# A minibinder for the helical face of a DUF465 protein

The surface covered by the binder was mostly helical, with arginines, glutamates and a few small hydrophobic patches side by side and loops at its edge. It belonged to a DUF465 domain-containing protein from Acidobacteriota, of which the sequence shown may be a single domain. Structures and effects on binding were all computed, and none was measured.

Target sequence: MPSRPSLPTFPSAAGGAACQSVRGGLTDEEVAIAREIRALKEEERALRRALREAERDQRPALQARLAALRAQGLELVARREEARHRRMVLLGHEAP

Starting minibinder, 88 residues: LRALRSALLRELRRSRRRLPPRNRRRLRALIAAAGGDDDDDDDAIDDFMDLLEQNWSALYSSASSSVIRAYRSFMRSYRRRLRRRRRR

A model of the two together, with the target as the first chain:
């Protein structure tokens, strides 16, 4: 969450520009998914650190957990891209 | 997919002089993220896509039609790759 698009550098503008700058361009769905992805990547990073330090008998369980996290991450990324595509089609930036 | 990422960055670099300073910094960050190297490293591609997503609304406002075409090609290819990774 290091990026806060609604930070006070710009007062969120009057309604005249609302459709261009509502939430830094992301829908609520996209923001929620991005938070889940970020949390999952932090967990994956910790797991990769643990794997570097793991003994041989510990490695299979850590590798299985890492694979499960990567599968979860792939599903989240795919859902986010579908949501982003829907927004971009509405804005005329992408074709259906 | 790596070729399309490179094409997108090339188009953005060609338009660099029209970019506000903040967008030039965003472009430099994207170039650095892509400086790795691999067309088979899903983690690197996903990391680049995360950074691209964070910055695209700002970059779009100054984007030429050729930048937008390159972006669309990259996104189409990236989403196709995601579908293949999901086995769907």
């Amino acid at each position: 969450m290091p990026s806060r698009p609604s930070l006070p550098t710009f007062p969120s503008a009057a309604g005249g520009a609302a459709c261009q700058s509502v939430r830094g361009g992301l829908t609520d769905e996209e923001v929620a998914i991005a938070r889940e992805i970020r949390a999952l990547k932090e967990e994956e990073r910790a797991l990769r650190r643990a794997l570097r330090e793991a003994e041989r008998d510990q490695r299979p369980a850590l590798q299985a957990r890492l694979a499960a996290l990567r599968a979860q991450g792939l599903e989240l990324v795919a859902r986010r891209e579908e949501a982003r595509h829907r927004r971009m089609v509405l804005l005329g930036h992408e074709a259906p | 997919l790596r070729a399309l990422r490179s094409a997108l960055l090339r188009e953005l670099r060609r338009s660099r002089r029209r970019l506000p300073p903040r967008n030039r910094r965003r472009l430099r960050a994207l170039i650095a993220a892509a400086g790795g190297d691999d067309d088979d490293d899903d983690d690197a591609i996903d990391d680049f896509m995360d950074l691209l997503e964070q910055n695209w609304s700002a970059l779009y406002s100054s984007a030429s039609s050729s930048v937008i075409r390159a972006y669309r090609s990259f996104m189409r290819s990236y989403r196709r790759r995601l579908r293949r990774r999901r086995r769907r």

The starting design had no reliable predicted placement on the target. Every variant was built from the best design so far, called the working design, and compared with it. Mutations were always in the binder, and target residues are labelled as such.

## The binder's fourth helix

R72→L, applied to the starting design, yielded a looser predicted binder. A charged side chain in helix 4 became hydrophobic, but neither version docked convincingly, so there were no contacts to explain the difference. R72 stayed.

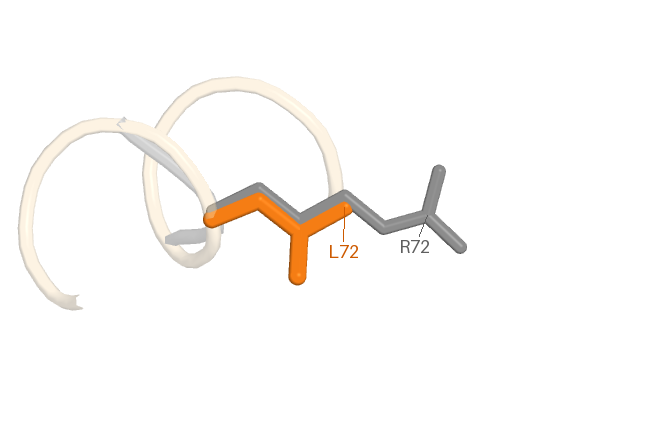
R72→L, with no target residue near enough to draw; in close-ups the old side chain is gray, the new one orange and target residues blue. Only one of the repeated predictions is pictured each time, with dashes for its possible hydrogen bonds; the description keeps to bonds found in a majority of the models.

In the R83→A variant, the modelled bond with the target was stronger than in the starting design. The complex now had a defined arrangement, although A83 made no lasting contact in it. The benefit was probably indirect, perhaps because alanine favors a helix and removed a charge from a crowded run of arginines. This became the working design.

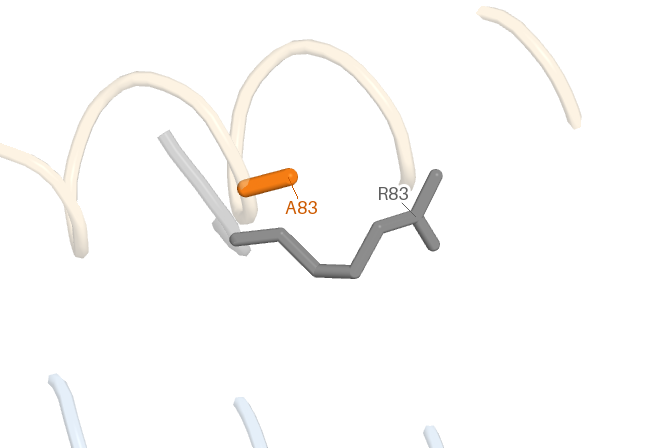
R83→A, with no target residue close enough to appear.

## The target's loops and the opposing helices

The predicted binding verdict on S57→D/Y60→H was an improvement. In helix 3, S57 had grazed target R87, whereas D57 rested against target G24. Y60 had lain against target H93, which the smaller histidine only brushed. Elsewhere, binder Y71 replaced W56 on target M88, M75 met target R84, and R79 came close to the like charge of target R84. Better seating of helix 4 may have been the benefit, though neither mutation could be credited alone. Both were kept.

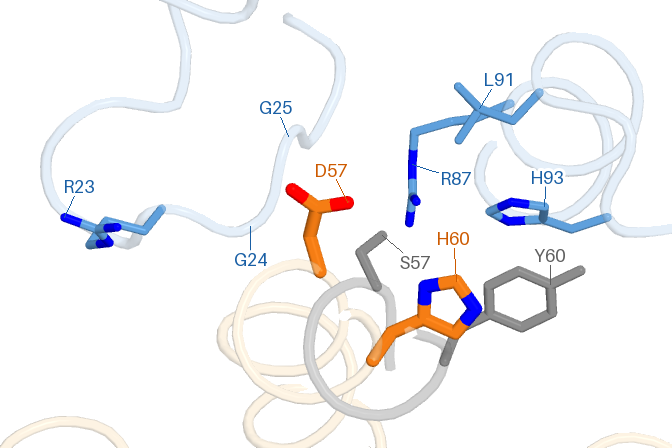
S57→D/Y60→H among target R23, G24, G25, R87, L91 and H93.

For E53→P/L82→F against the working design, the predicted advantage lay heavily with the working design. E53 had leaned on target R84 and formed a salt bridge with target R87, while L82 had fitted against target V77 and E81. The variant had no dependable docking. Proline could have distorted helix 3, or phenylalanine could have been too bulky, and both were discarded.

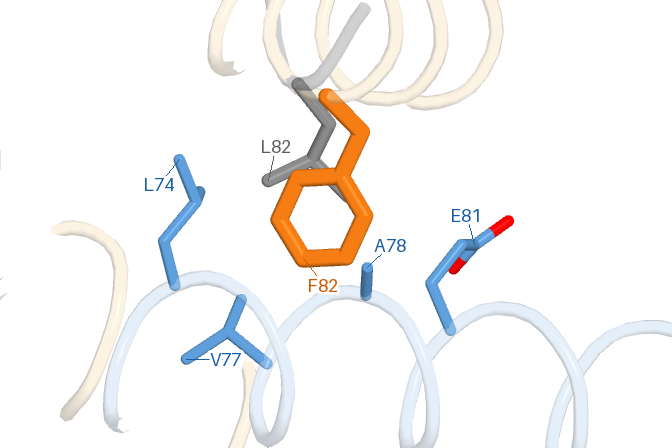
L82→F beside target L74, V77, A78 and E81.

The R85→L variant lost much of its predicted affinity. R85 had rested on target L74, so leucine might have seemed a natural partner, yet the binder could no longer be placed reliably. Arginine's long hydrocarbon stem can cover a hydrophobic residue while its charged tip stays in water, and that reach or charge may have mattered. R85 remained.

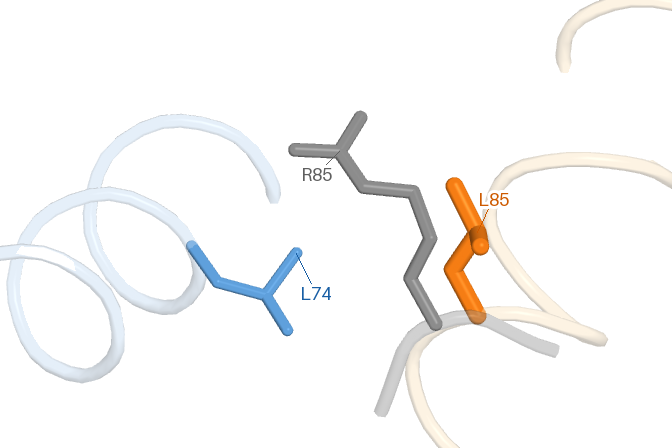
R85→L next to target L74.

For D43→N/R79→M, binding was expected to be far weaker than the working design's. D43 had paired with target R70, despite sitting near the like charge of target E44. R79 had lain across target E81 and H85, with salt bridges to target E81 and E94 and a hydrogen bond to target H85. Neutralizing both binder residues plausibly cost these attractions. The docking became uncertain, and the pair was dropped.

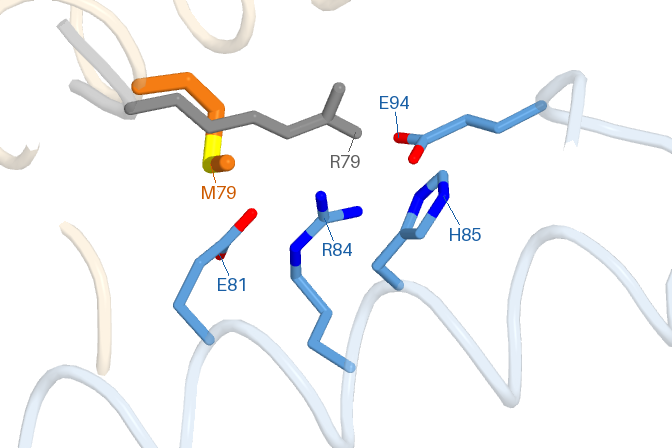
R79→M with target E81, R84, H85 and E94.

E53→N yielded a much tighter predicted binder. Asparagine, shorter and uncharged, kept the contact with target R84 but gave up the salt bridge to target R87. Binder R79 also lost its bridge to target E94. These losses did not explain the gain, but they showed that the prediction could improve without either charge pair. N53 joined the working design.

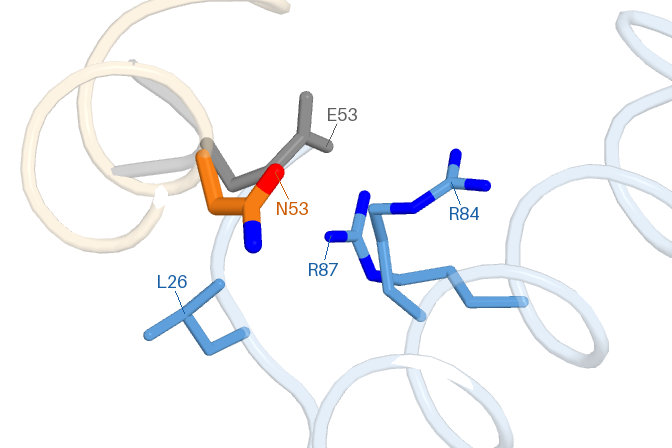
E53→N near target L26, R84 and R87.

## Charged contacts along the paired helices

In the D46→Q/F48→L variant, the computed bond with the target was far weaker than in the working design. D46 had nestled against target V77 and made a hydrogen bond involving backbone with target R80, while F48 had no persistent target contact. No trustworthy complex emerged. Glutamine may have fitted poorly, or the binder's own fold may have needed phenylalanine. Neither mutation was kept.

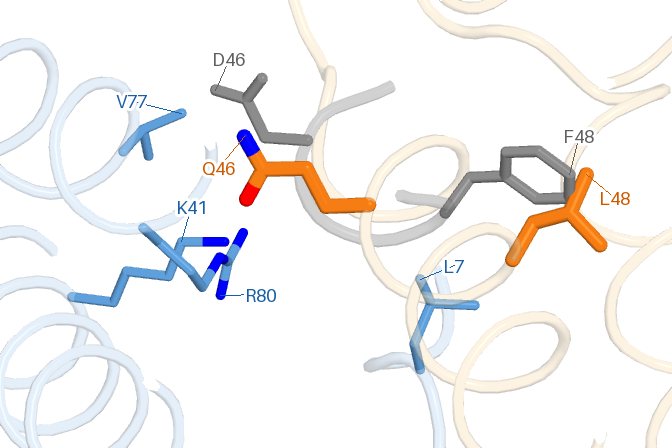
D46→Q/F48→L with target L7, K41, V77 and R80.

With R86→P, predicted binding worsened sharply. R86 had covered target L74 and A78 and formed salt bridges with target E75 and E82, suiting both the hydrophobic patch and its acidic border. Proline offered neither reach nor charge and tends to break helices, which probably explained why the placement became unreliable. R86 was retained.

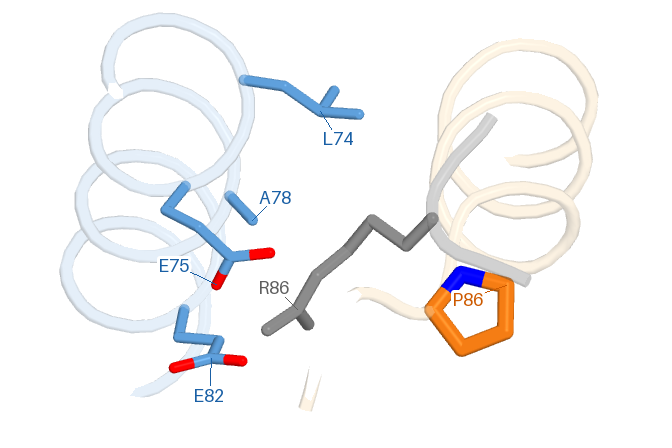
R86→P facing target L74, E75, A78 and E82.

Comparing D47→P/R79→G with the working design gave the latter a large predicted advantage. D47 had formed a salt bridge with target K41, and R79 had still engaged target E81 and H85. The replacements were uncharged and both unfavorable within helices, so lost contacts and a less stable fold were both possible causes. The variant found no settled position and was set aside.

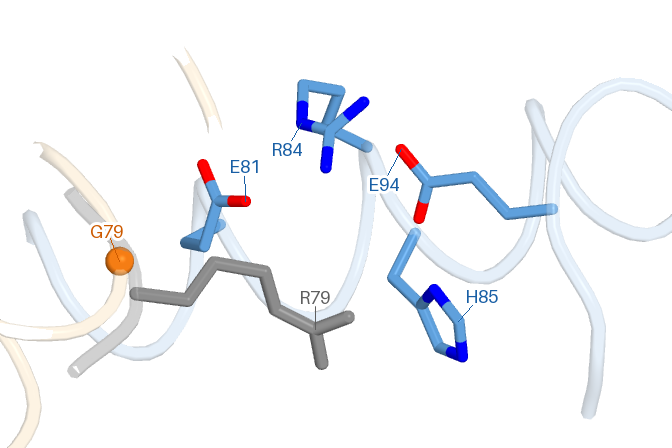
R79→G near target E81, R84, H85 and E94.

The Y71→L/R79→Q variant suffered a large loss of predicted affinity. Leucine replaced the aromatic ring that had lain on target M88. Glutamine could still donate hydrogen bonds but could not form a salt bridge with target E81. Either change might have left the docking as uncertain as it was, and neither was carried forward.

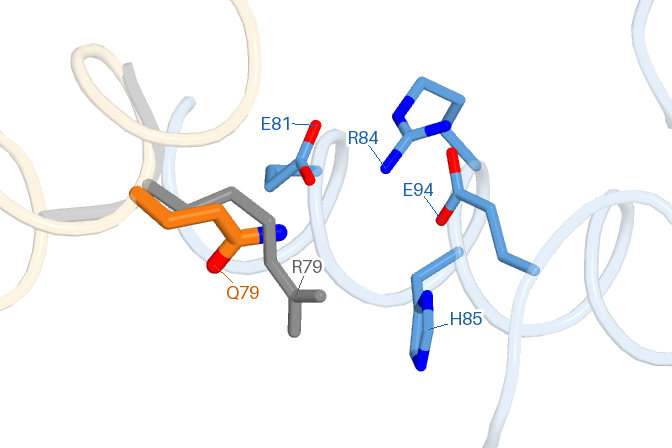
R79→Q alongside target E81, R84, H85 and E94.

For Y78→R, expected binding fell far below the working design's. Y78 had only skimmed target V77 and E81, and arginine could in principle have paired with that glutamate. Instead, the complex lost its defined arrangement. Such light contacts did not account for so large an effect, though the ring may have helped hold the binder's helices together. Y78 stayed.

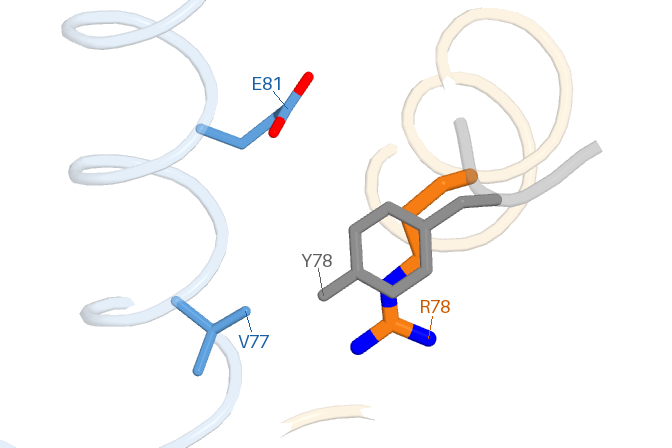
Y78→R beside target V77 and E81.

## Helix 3 and its neighbors on helix 4

D47→E/N53→H yielded a much looser predicted binder. E47 kept the negative charge but lost the bridge to target K41, which binder D50 took up. H53 added contact with target R80 and a hydrogen bond to target R84, and binder R72 formed hydrogen bonds to the backbone of target G92 and H93. However, D46 lost its hold on target V77 and R80, and M75 left target R84. The new contacts apparently did not make up for those lost, and the pair was rejected.

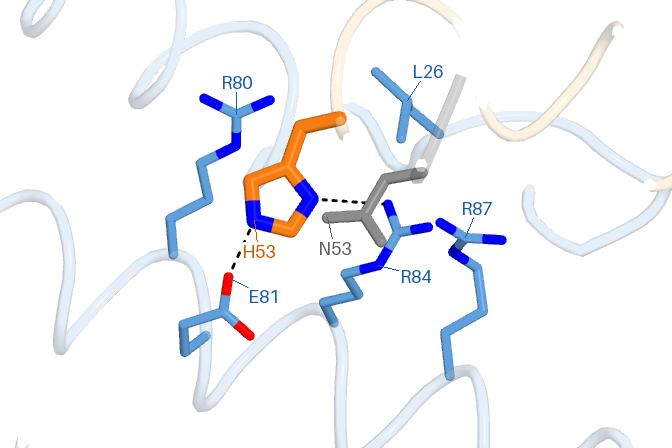
N53→H among target L26, R80, E81, R84 and R87.

In the L51→V variant, the modelled bond was weaker than in the working design. Neither side chain held a steady contact with the target, but the interface shifted. N53 traded its close fit against target R84 for a hydrogen bond, Y78 settled on target E81, and R79 regained target E94. Meanwhile, D46 lost its hydrogen bond with target R80, and M75 lost target R84. The smaller valine may have altered how helix 3 was supported, and L51 was kept.

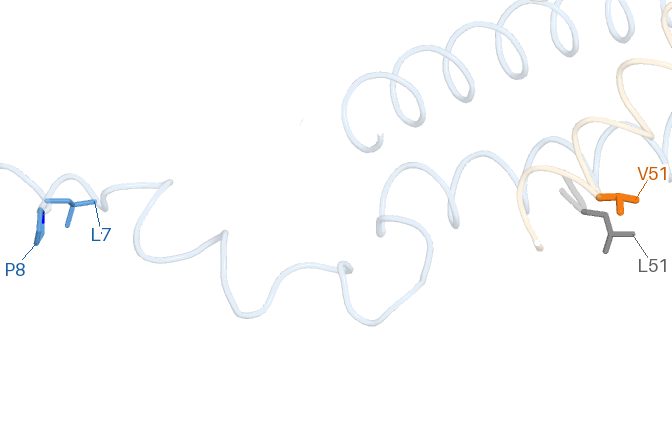
L51→V near target L7 and P8.

The predicted verdict on D47→Y/M75→R was much worse binding. Tyrosine removed the charge that had paired with target K41, and arginine put a positive charge where methionine had lain against target R84. Lost attraction and added repulsion were both plausible reasons why no credible placement remained. Both mutations were dropped.

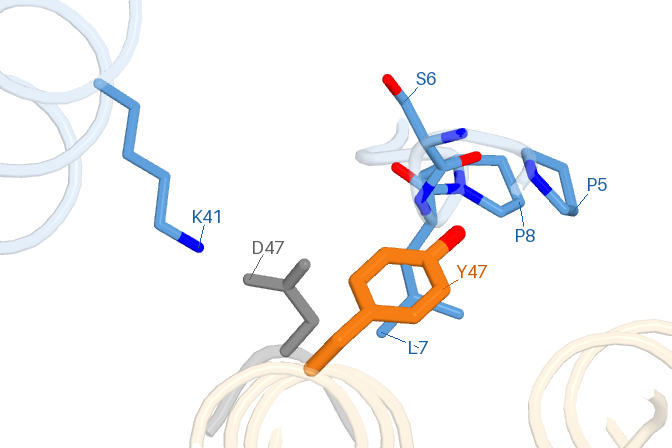
D47→Y with target P5, S6, L7, P8 and K41.

Between R86→D and the working design, the prediction strongly favored the working design. Aspartate was too short to replace arginine over target L74 and A78, and it brought a negative charge toward target E75 and E82. As with proline, the binder had no reliable position, suggesting that this site needed arginine's length, its charge or both. R86 again stayed.

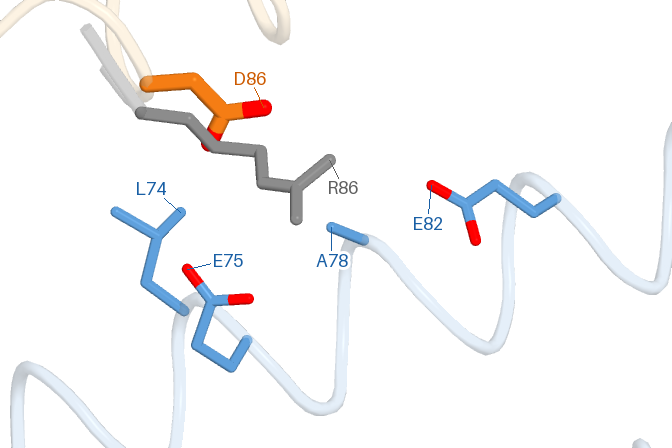
R86→D opposite target L74, E75, A78 and E82.

The L51→W/R79→T variant lost a great deal of predicted affinity. Tryptophan added bulk at a position with no regular target contact, while the short, neutral threonine replaced the arginine spanning target E81 and H85. The docking was too uncertain to show which mattered more, and the variant was discarded.

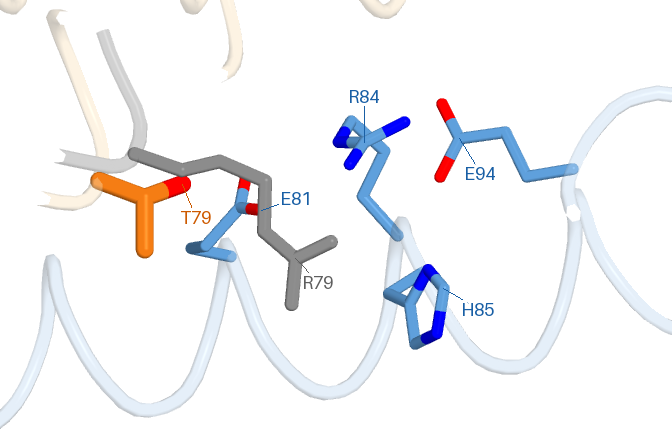
R79→T with target E81, R84, H85 and E94.

For M49→V/L82→V, binding was expected to be stronger than the working design's. M49 had brushed target R84, and V49 lightly met target R80. L82 had by then covered target V77, A78 and E81, whereas V82 kept just V77 and A78, and binder Y78 settled against target E81. Binder D50 switched its salt bridge from target R80 to R38, and R72 gained a hydrogen bond to the backbone of target H93. Smaller side chains may have let the helices seat better, although their separate effects were unknown. Both entered the working design.

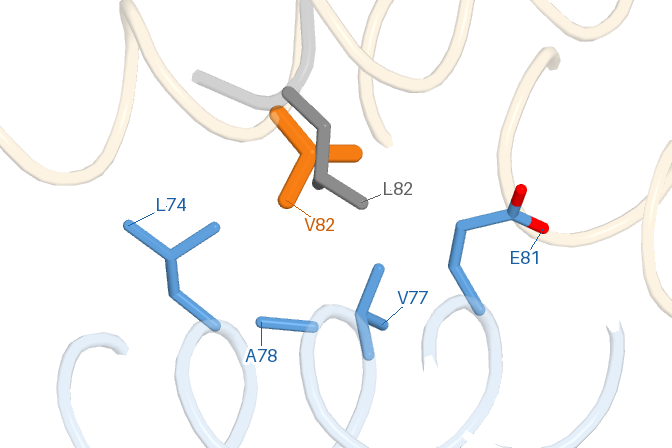
L82→V against target L74, V77, A78 and E81.

Y71→M/R79→Q yielded a far looser predicted binder. Y71 had now been donating or accepting a hydrogen bond with target R84 as well as resting on target M88. Methionine lacked its ring and hydroxyl, and glutamine again removed the charge facing target E81. The complex could not be modelled with confidence, and neither mutation was adopted.

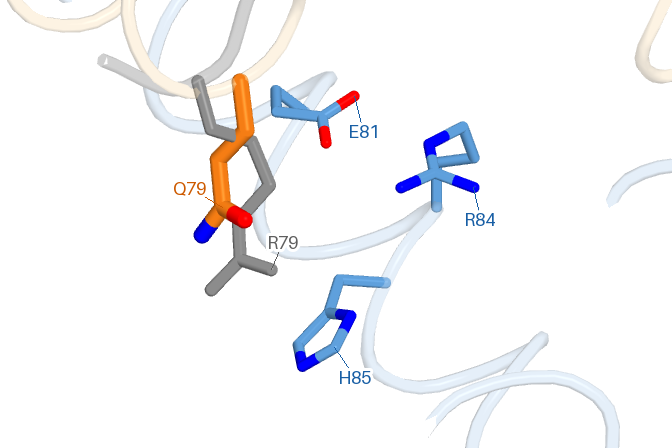
R79→Q near target E81, R84 and H85.

## The whole interface

The best design overall carried M49→V/E53→N/S57→D/Y60→H/L82→V/R83→A. It had a confidently modelled interface and was predicted to bind far better than the starting design.

Final sequence: LRALRSALLRELRRSRRRLPPRNRRRLRALIAAAGGDDDDDDDAIDDFVDLLNQNWDALHSSASSSVIRAYRSFMRSYRRRVARRRRR

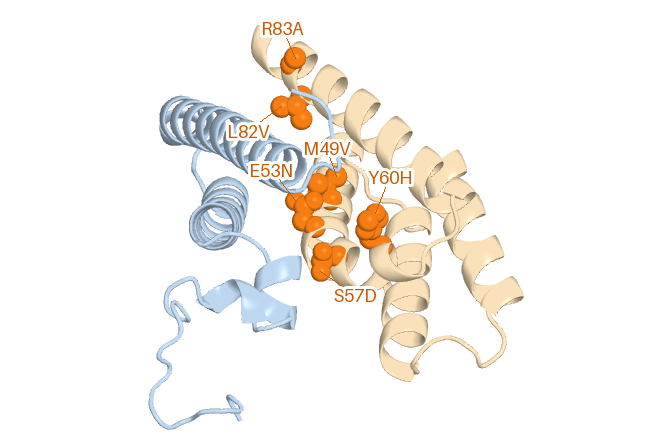
The final complex, with the target pale blue, the binder pale orange and side chains that differ from the start as orange spheres.

On helix 4, the predictions favored long, positive side chains: R85 over target L74, and R86 over target L74 and A78 with its charge toward target E75 and E82. Single mutations supported both, as well as an aromatic residue at binder position 78. Every variant lacking R79, which faced target E81 and H85, fared much worse, though each carried another mutation. The favored design also placed a compact V82 on target V77 and A78, the uncharged M75 on target R84, and Y71 between target R84 and M88. Binder H60 and R72 met the target's loop at H93.

On helix 3, the predictions favored aspartates at 43, 46, 47 and 50, facing target R70, R80, K41 and R38 respectively, though none was tested alone. They preferred neutral asparagine to glutamate at 53, beside target R84. Away from direct contact, they favored leucine over valine at 51 and alanine over arginine at 83.

The changes they disfavored were prolines within the contacting helices, removal or reversal of the charges facing the target's glutamates, and, less certainly, extra bulk at 82 or a positive charge at 75.